# Nanobody binder against an antibiotic biosynthesis monooxygenase

The target is an antibiotic biosynthesis monooxygenase from Xanthomonadales, and the sequence shown may be one domain of it. The binder is a nanobody, so most of its contacts come from three loops: CDR1, CDR2 and CDR3. Both chains are numbered sequentially from the first residue shown, not by an antibody scheme.

Nothing here is measured in a lab: structures come from a prediction model, and its score for the interface decides how each mutation is judged. Whether any of these designs really binds is unknown.

Target sequence: MSAGDAGIGLVVLYRWRLRPGAEDAFVQAWREITETLLRHGSFGSRLHRGDDGLWYGYAQWPDAATRAAATAAGAVDPALFARMSACIEASFPEIALAPVADLLRLPHNPTPG

Starting nanobody: QVQLQESGGGLVAAGGSLRLSCAASGNTFFINADGWYRQAPGKERELVASIFFMGFGFYADSVKGRFTISRDNAKNTVYLAMASLKPEDTAVYYCAASTTVRPTGGFLQEEDYEYWGQGTQVTVSS

Modelled complex:
């Protein structure tokens, strides 16, 4: 399956260095921000702790226009943004990625019931 | 160091639109926030809009719904799209950049911005 067949037109890679001790608060704020963005057209994201000591976010969107409407137009509450930013020592430039090929395979995770 | 240069100002009739640009050069790697400020004659400089990591934009109440801040990372350029302009928007507009990501009590304060452009005049005629 080509990457375009899944409807993902944009991927954004984020990189952060967090203040020591702020990791749990960052994850909590990141979850709330991600939930807000999901209500505004995001295809979600994954958050990772790198073995280089940085934290990485991998976010999927249908396109750049949908992302801009969600982020630049103020969909995220300022207080929630402030909670996330208070955890960050450095935020490195984001990298916009155009999907080219997608061979990801998620593990099976059956729903109870 | 970082150098900022505004462009796109000018004279426009009320109800019109302008797009300001702020080109950044130099060591921009650690810039975490950009802002647009404006100063009208006889008034204090005020925040108009800010854009942070992840592209989150925030606006002064007086411009919400009319102005949009955006960033083109490939060009190291921040934009302020201004629509439905009013005579009250007449001011010198300054772009600013900061390495700070931990706003106290909300957003960054003016003193948190380390780098400033020289300003571009926007005049809105009635």
């Amino acid at each position: 399956m080509s990457a375009g067949d899944a409807g993902i037109g944009l991927v954004v890679l984020y990189r952060w260095r967090l203040r020591p001790g702020a990791e749990d608060a960052f994850v909590q704020a990141w979850r709330e921000i991600t939930e807000t963005l999901l209500r505004h057209g995001s295809f979600g994201s994954r958050l990772h702790r790198g073995d280089d000591g940085l934290w990485y976010g991998y976010a999927q969107w249908p396109d750049a226009a949908t992302r801009a409407a969600a982020t630049a137009a103020g969909a995220v509450d300022p207080a929630l943004f402030a909670r996330m930013s208070a955890c960050i020592e450095a935020s490195f430039p984001e990298i916009a990625l155009a999907p080219v090929a997608d061979l990801l395979r998620l593990p099976h995770n059956p729903t109870p019931g | 160091q970082v150098q900022l240069q505004e462009s796109g100002g000018g004279l426009v009739a009320a109800g019109g639109s302008l797009r300001l640009s702020c080109a950044a050069s130099g060591n921009t790697f650690f810039i975490n926030a950009d802002g647009w400020y404006r100063q009208a004659p006889g008034k204090e400089r005020e925040l108009v809009a800010s854009i942070f990591f992840m592209g989150f934009g925030f606006y002064a109440d007086s411009v919400k719904g009319r102005f949009t801040i955006s960033r083109d990372n490939a060009k190291n350029t921040v934009y302020l799209a201004m629509a439905s302009l009013k005579p009250e928007d007449t001011a010198v507009y300054y772009c600013a950049a900061s390495t700070t990501v931990r706003p106290t009590g909300g957003f960054l304060q003016e003193e948190d911005y380390e780098y400033w452009g020289q300003g571009t005049q926007v005049t809105v005629s009635s």

## The site and the starting loops

The target site is largely nonpolar. Helical residues I33, L37, A72, P78, F81, A82, M84 and A86 supply much of it, with Y14 and W16 on strands. Polar and charged groups sit among them: R19, R67, T71, S85, E89 and E94.

In the starting design, CDR2 does most of the work. Binder F52, F53, F56 and F58 all touch target F81, while M54 rests against target Y14, W16 and M84. The backbones of M54, G55 and G57 hydrogen-bond to target R67, T71 and T71 respectively, and the Y59 side chain bonds to the backbone of target A72. In CDR3, V101 meets target I88, F107 meets P78, and R102 touches A86 while lying close to R19, a like charge. In CDR1, F29 touches target P93.

Each variant below is compared with the working design, the best one so far.

## CDR3 beside target S85 to S91

The first variant combines F29L in CDR1 with V101Y and R102L in CDR3. Predicted binding is reduced. L29 keeps the contact with target P93, and Y101 reaches further than valine, touching I88, E89, A90 and S91 and bonding to the backbone of S91. L102 leaves A86 for F81 and S85. The contacts do not explain the loss, since more of them appear than disappear. The starting design remains the working design.

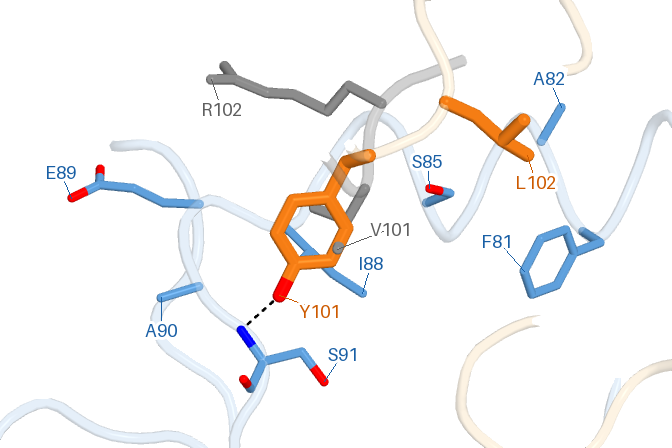
Close-up of V101Y and R102L near target residues F81, S85, I88 and S91, with the old side chains gray, the new ones orange and the target's residues blue. Dashes in these pictures mark polar contacts in a single prediction; only those that persist from model to model count as bonds in the text.

Next come M54I and F58Y in CDR2, together with R102L. The modelled interaction becomes much weaker, and the model no longer places the binder firmly, so the new contacts cannot be read. Before the change, M54 covers target Y14, W16 and M84, and F58 covers P78 and F81. Isoleucine branches close to the backbone and may fill methionine's place poorly, but three mutations share this result. The working design stays as it is.

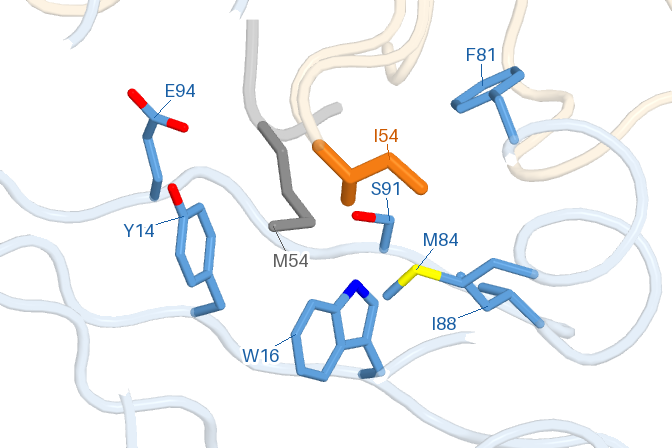
Close-up of M54I, laid onto the earlier design's pose, near target residues Y14, W16 and M84.

R102L returns, now with its neighbor changed as well, P103R. Predicted binding is essentially unchanged. L102 swaps target A86 for F81, A82 and S85. P103 has only a marginal contact with S85, and R103 settles on nothing steady. A plausible reading is that nonpolar contact makes up for the lost arginine. The variant is not carried forward.

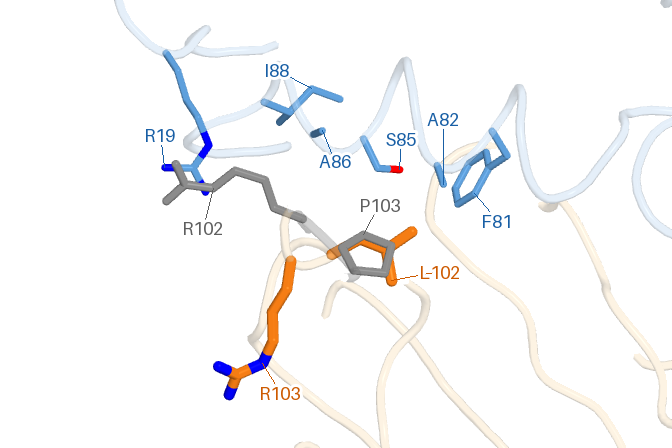
Close-up of R102L and P103R near target residues R19, F81, A82, S85 and A86.

## CDR2 over target F81

This variant pairs F52K in CDR2 with F107Y in CDR3. The predicted interaction is far weaker, again without a trustworthy placement. F52 sits on target F81 and F107 on P78, both nonpolar. Lysine's charge is probably a poor replacement for an aromatic ring against F81, though F107Y may contribute. The working design is kept.

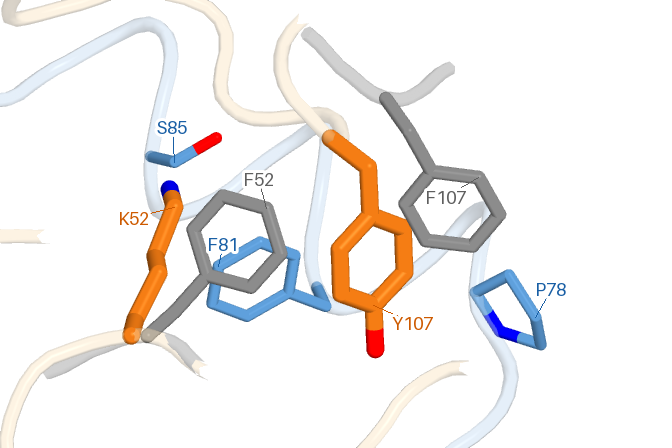
Close-up of F52K and F107Y, laid onto the earlier design's pose, near target residues P78, F81 and S85.

F53V, G55T and G106N are then made together. Predicted binding drops sharply. F53 had touched target F81, M84, S85 and I88, G55 had bonded through its backbone to T71, and G106 had lain at the margin of A82. With no reliable pose for the variant, the contacts cannot show which mutation matters. The working design does not change.

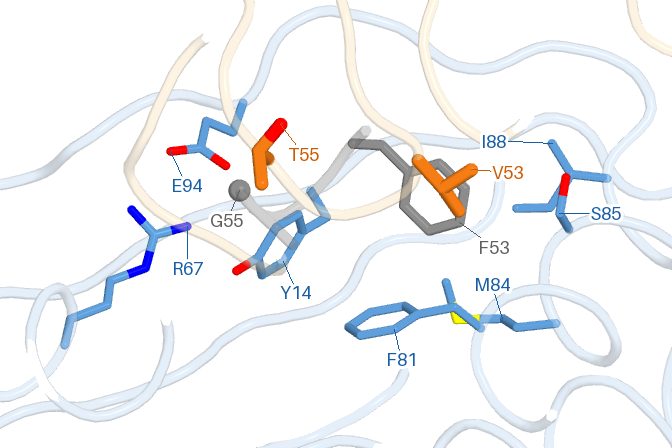
Close-up of F53V and G55T near target residues R67, F81, M84, S85 and I88.

Another set joins F56D in CDR2 with R102W and P103G in CDR3. The modelled interaction is greatly weakened, and the pose is not dependable. F56 had been surrounded by target I33, L37, T71, V76 and F81. An acidic side chain likely suits such a nonpolar setting badly, although the two CDR3 mutations may also count. The working design stands.

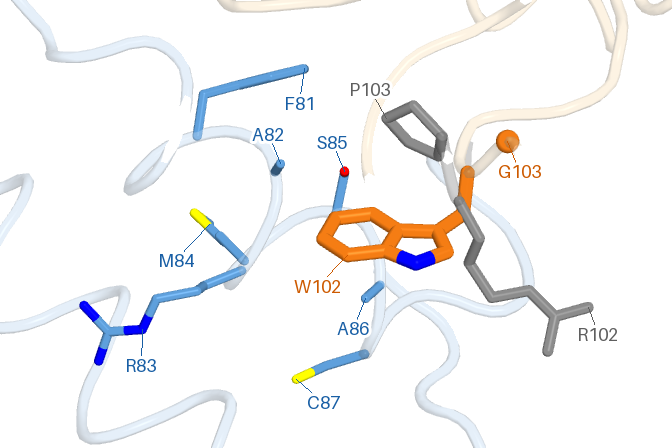
Close-up of R102W and P103G, laid onto the earlier design's pose, near target residues F81, A82, S85 and A86.

## From target I88 across to T71 and A72

Here F30K in CDR1 is combined with F53L and V101D. Predicted binding is strongly reduced, and the binder shifts on the target. Residue 30 has no steady target contact before or after. L53 keeps only F81, F29 loses P93, and D101 gives up I88 for a slight touch on E89. Placing an acid beside another acid, in place of a nonpolar contact, is a likely part of the cost. The variant is dropped.

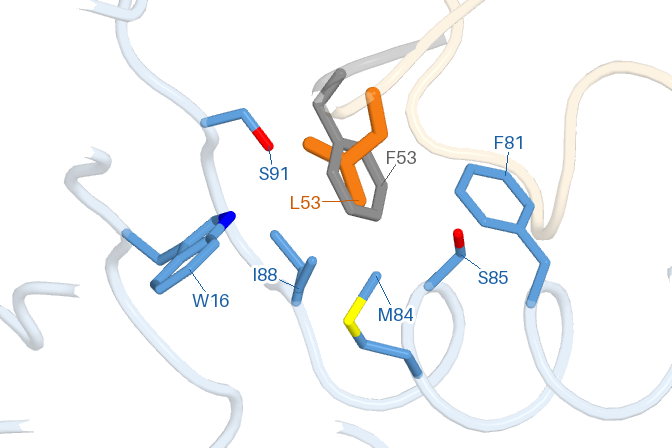
Close-up of F53L near target residues F81, M84, S85 and I88.

The next variant carries F30Q, G57R and Y59K. It is predicted to bind less well. R57 keeps the backbone pairing with target T71 and adds contacts, including a side-chain hydrogen bond to the backbone of A68. K59, however, loses tyrosine's bond to the backbone of A72 and touches A73 instead, and F29 again loses P93. Losing the tyrosine may outweigh what R57 adds, but the mutations are not separated. The working design is unchanged.

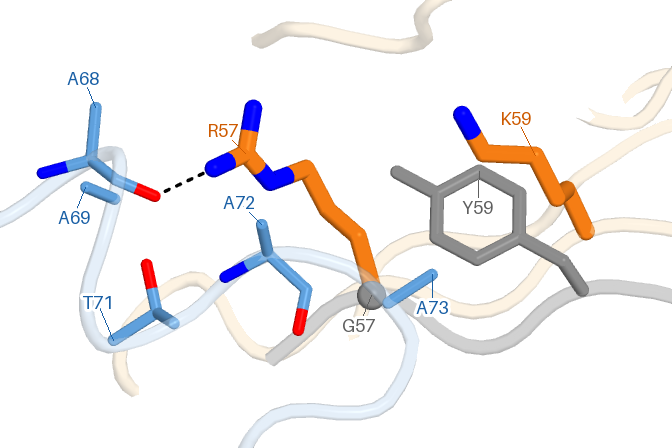
Close-up of G57R and Y59K near target residues A68, T71, A72 and A73.

F52L, F58V and Y59L change three aromatic residues of CDR2 at once. The predicted interaction collapses to a much weaker one, with no clear placement. F52 and F58 had covered target F81, F58 also P78, and Y59 had bonded to A72. Leucine and valine are nonpolar but lack aromatic rings, and L59 cannot make a side-chain hydrogen bond, which together may account for the drop. The working design is retained.

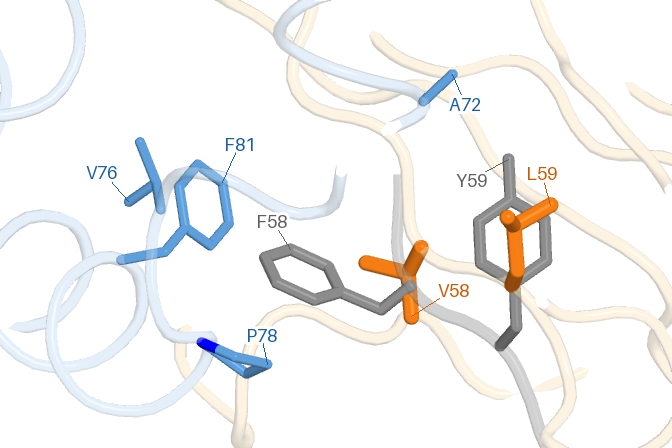
Close-up of F58V and Y59L near target residues A72, P78 and F81.

## Positions 53, 55 and 103 beside F81, S85 and R67

This variant pairs F53I in CDR2 with P103V in CDR3. Predicted binding is improved, and both mutations are carried forward. I53 keeps target F81, gains S91 and gives up M84, S85 and I88. V103 now touches F81 and A82, and its backbone bonds to S85, where proline had little contact. R102 also reaches S85. The gains around 103 are a likely reason, though F53I is not tested apart from them.

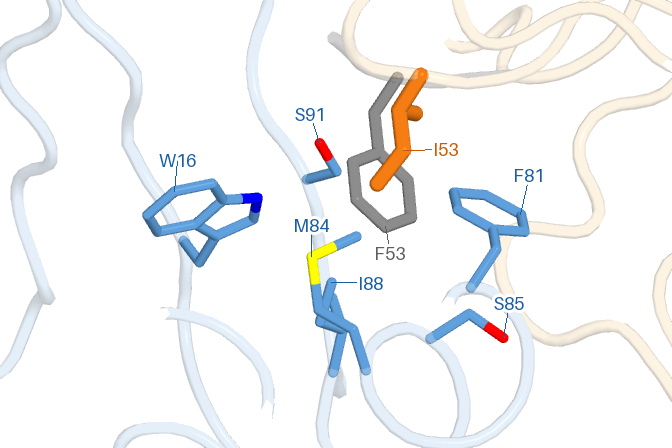
Close-up of F53I near target residues F81, M84, S85, I88 and S91.

On this new working design, F29R, G55S and Y59I are tried together. The modelled interaction gets weaker. S55 gains hydrogen bonds to target R67 and E94 and keeps its backbone bond to T71. Elsewhere contacts thin out: R29 hardly reaches P93, I59 loses the bond to A72, F58 leaves P78, and R102 loses S85 and its bond to the backbone of I88. Isoleucine's lack of a polar group explains the missing A72 bond, and perhaps part of the result. None of the three is kept.

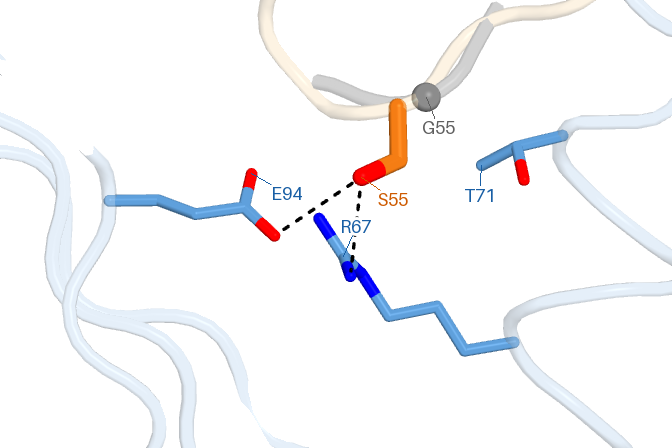
Close-up of G55S near target residues R67, T71 and E94.

F29D, G55D and F56I form the next set. Predicted binding improves again, and all three join the working design. D55 makes a salt bridge with target R67 and keeps its backbone bond to T71, despite lying near E94, a like charge. D29 still touches P93. I56 holds V76 and F81 but lets go of L37 and T71, and M54 loses its backbone bond to R67. The opposite charges of D55 and R67 are the likeliest gain, though the set does not isolate them.

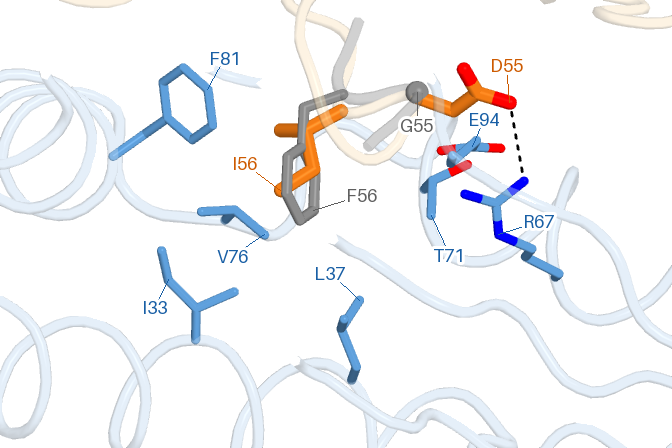
Close-up of G55D and F56I near target residues R67, T71, V76, F81 and E94.

## CDR3 and the residues behind the contact surface

F58H in CDR2 now meets G106V in CDR3. Binding is predicted to be worse, and the pose moves. H58 has no steady target contact, whereas F58 had covered P78 and F81. V106 gains F81 and A82, and binder N32 gains contacts with S91 and P93, but D29 loses P93 and F52 loses F81. Histidine is more polar than phenylalanine, which may suit this nonpolar spot less well. The working design holds.

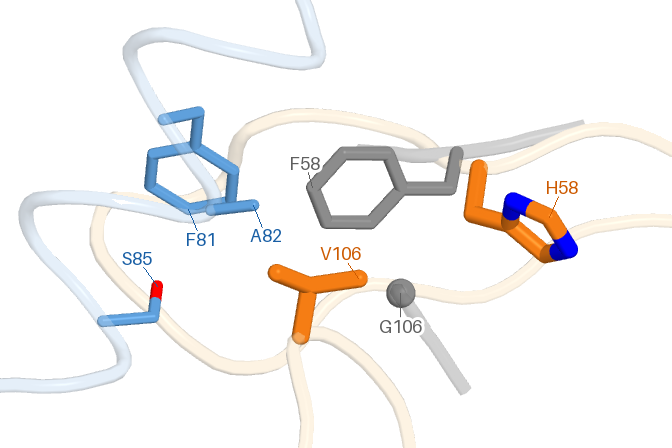
Close-up of F58H and G106V, with the old binder laid onto the new pose, near target residues F81, A82 and S85.

I53S and V103F come next. The modelled interaction is much weaker. S53 has only slight contacts, and F103 keeps S85 but loses F81, A82 and the backbone bond. The bonds from G57 to T71 and from Y59 to A72 also vanish. Serine's small polar side chain probably gives F81 too little nonpolar contact, but V103F could matter as much. Neither mutation is adopted.

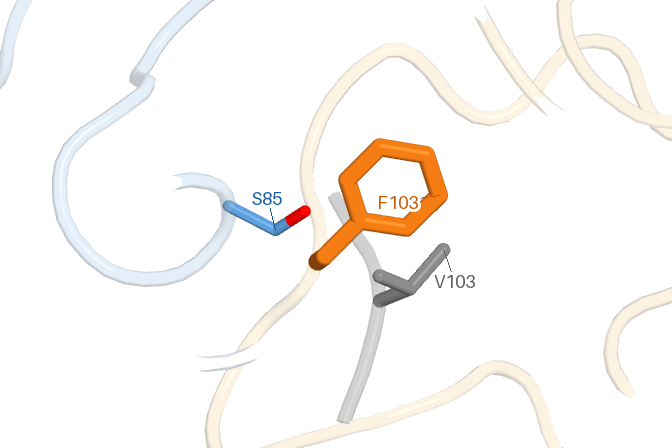
Close-up of V103F, with the old binder laid onto the new pose, near target residue S85.

A33G in CDR1 and T100R in CDR3 are combined. Predicted binding is improved, and both mutations enter the working design. Neither residue has a steady target contact before or after, so the interface offers no explanation. An effect within the nanobody itself is possible, but the contacts do not show one.

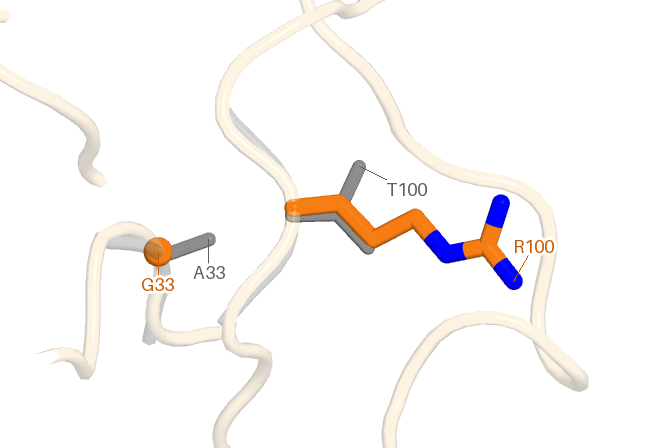
Close-up of A33G and T100R, with no target residue near enough to be drawn.

## The arginine, the methionine and their neighbors

This set holds F58I, Y59R and R102K. Predicted binding falls a long way. I58 keeps target P78 but not F81. R59 bonds to the backbone of A73 rather than A72. K102 stays near R19 but loses S85, A86 and the bond to I88, while V103 loses F81, A82 and S85. Lysine keeps arginine's charge but not its contacts, so charge alone seems insufficient here, with the other mutations possibly adding to the loss. The working design remains.

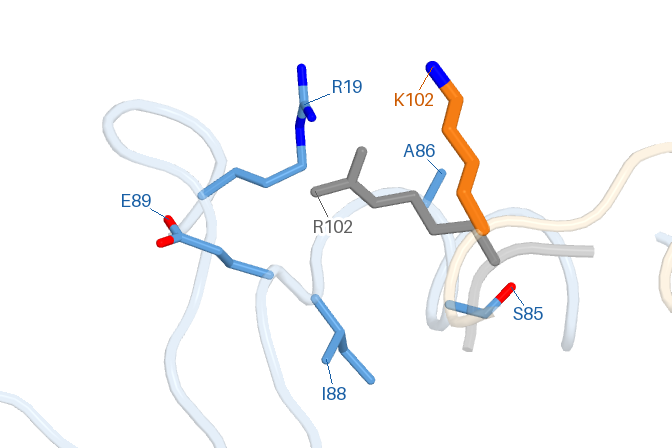
Close-up of R102K near target residues R19, S85, A86 and I88.

I56V and V103L exchange nonpolar residues for similar ones. The modelled interaction is nevertheless far weaker. V56 still touches target V76 and F81, and L103 still touches F81 and A82 with its backbone bond to S85. The losses lie elsewhere: G57 no longer pairs with T71, and Y59 loses A72 and G74. Why such mild swaps would cause this is not evident from the contacts. The variant is set aside.

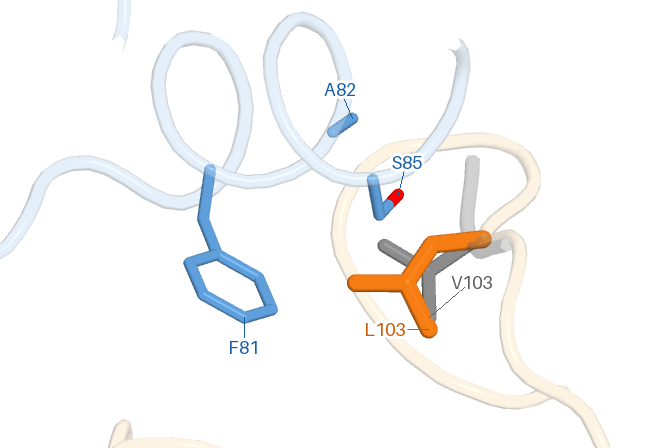
Close-up of V103L near target residues F81, A82 and S85.

M54L, R102Q and T104M are made together. Predicted binding stays about level. L54 keeps target Y14 and M84 and trades W16 for W30. Q102 retains S85, A86 and the bond to the backbone of I88 without a charge near R19, and residue 104 stays at the edge of A82. Leucine is nonpolar like methionine, which may be why the change is tolerated. The working design is not replaced.

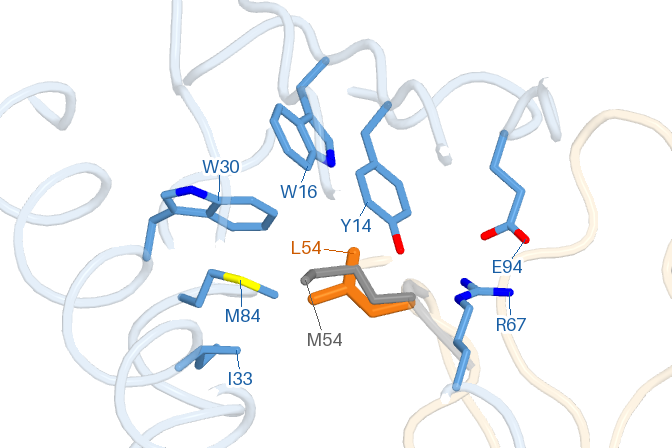
Close-up of M54L near target residues Y14, W16, W30 and M84.

The last variant has M54Q in CDR2 and V101Q in CDR3. The predicted interaction is much weaker, with no reliable pose. M54 had covered target Y14, W16 and M84, and V101 had covered I88. Glutamine is polar, and probably a poor match for these mostly nonpolar surroundings at either position. The working design is therefore the final one.

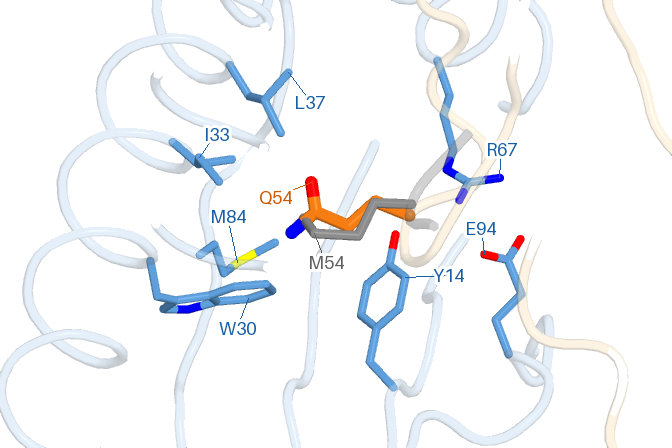
Close-up of M54Q near target residues Y14, W30, R67 and M84.

## The final design

The best design carries F29D, A33G, F53I, G55D, F56I, T100R and P103V, and its predicted binding is far better than the starting design's.

Final nanobody: QVQLQESGGGLVAAGGSLRLSCAASGNTDFINGDGWYRQAPGKERELVASIFIMDIGFYADSVKGRFTISRDNAKNTVYLAMASLKPEDTAVYYCAASTRVRVTGGFLQEEDYEYWGQGTQVTVSS

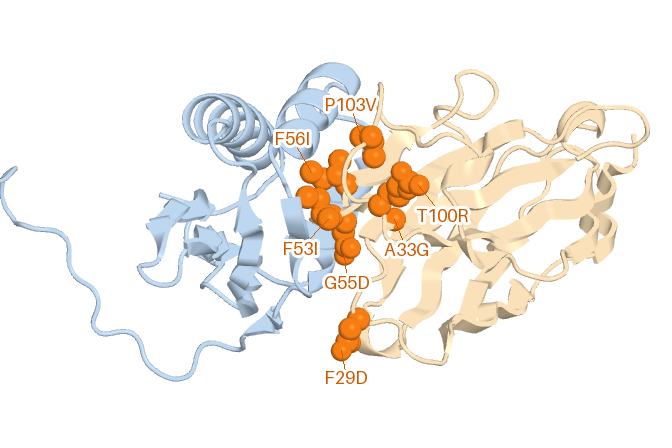
The whole final complex, with the target pale blue, the binder pale orange and the side chains that differ from the start as orange spheres.

## What this target wants from a binder

The predictions favor a largely nonpolar CDR2 over target F81 and its neighbors. F52 and F58 are best left as phenylalanine: every replacement tried there, nonpolar ones included, sits in a weaker variant, though always alongside other mutations. Position 54 favors methionine and appears to accept leucine, while the variants with isoleucine or glutamine fare much worse. Positions 53 and 56 favor isoleucine in the final setting. Serine at 53 and aspartate at 56 look unsuitable, and even close nonpolar relatives appear in weaker variants.

Polar groups seem to help where they have a specific partner. Aspartate at 55 faces target R67, and the tyrosine at 59 bonds to the backbone of A72; all four replacements tried at 59 occur in weaker variants. Aspartate at 29 is in the final design, while leucine and arginine there come with losses.

In CDR3, the predictions favor valine at 103, beside F81, A82 and S85, and valine at 101, against I88. Position 102 is more forgiving: leucine and glutamine each appear in a variant that holds level, so the positive charge near R19 does not seem essential. Lysine and tryptophan there appear only in much weaker variants.

Two cautions remain. More contacts do not guarantee a better prediction, as V101Y and G57R show. And the gain with A33G and T100R has no visible cause at the interface, so residues away from the target deserve testing too, preferably one at a time.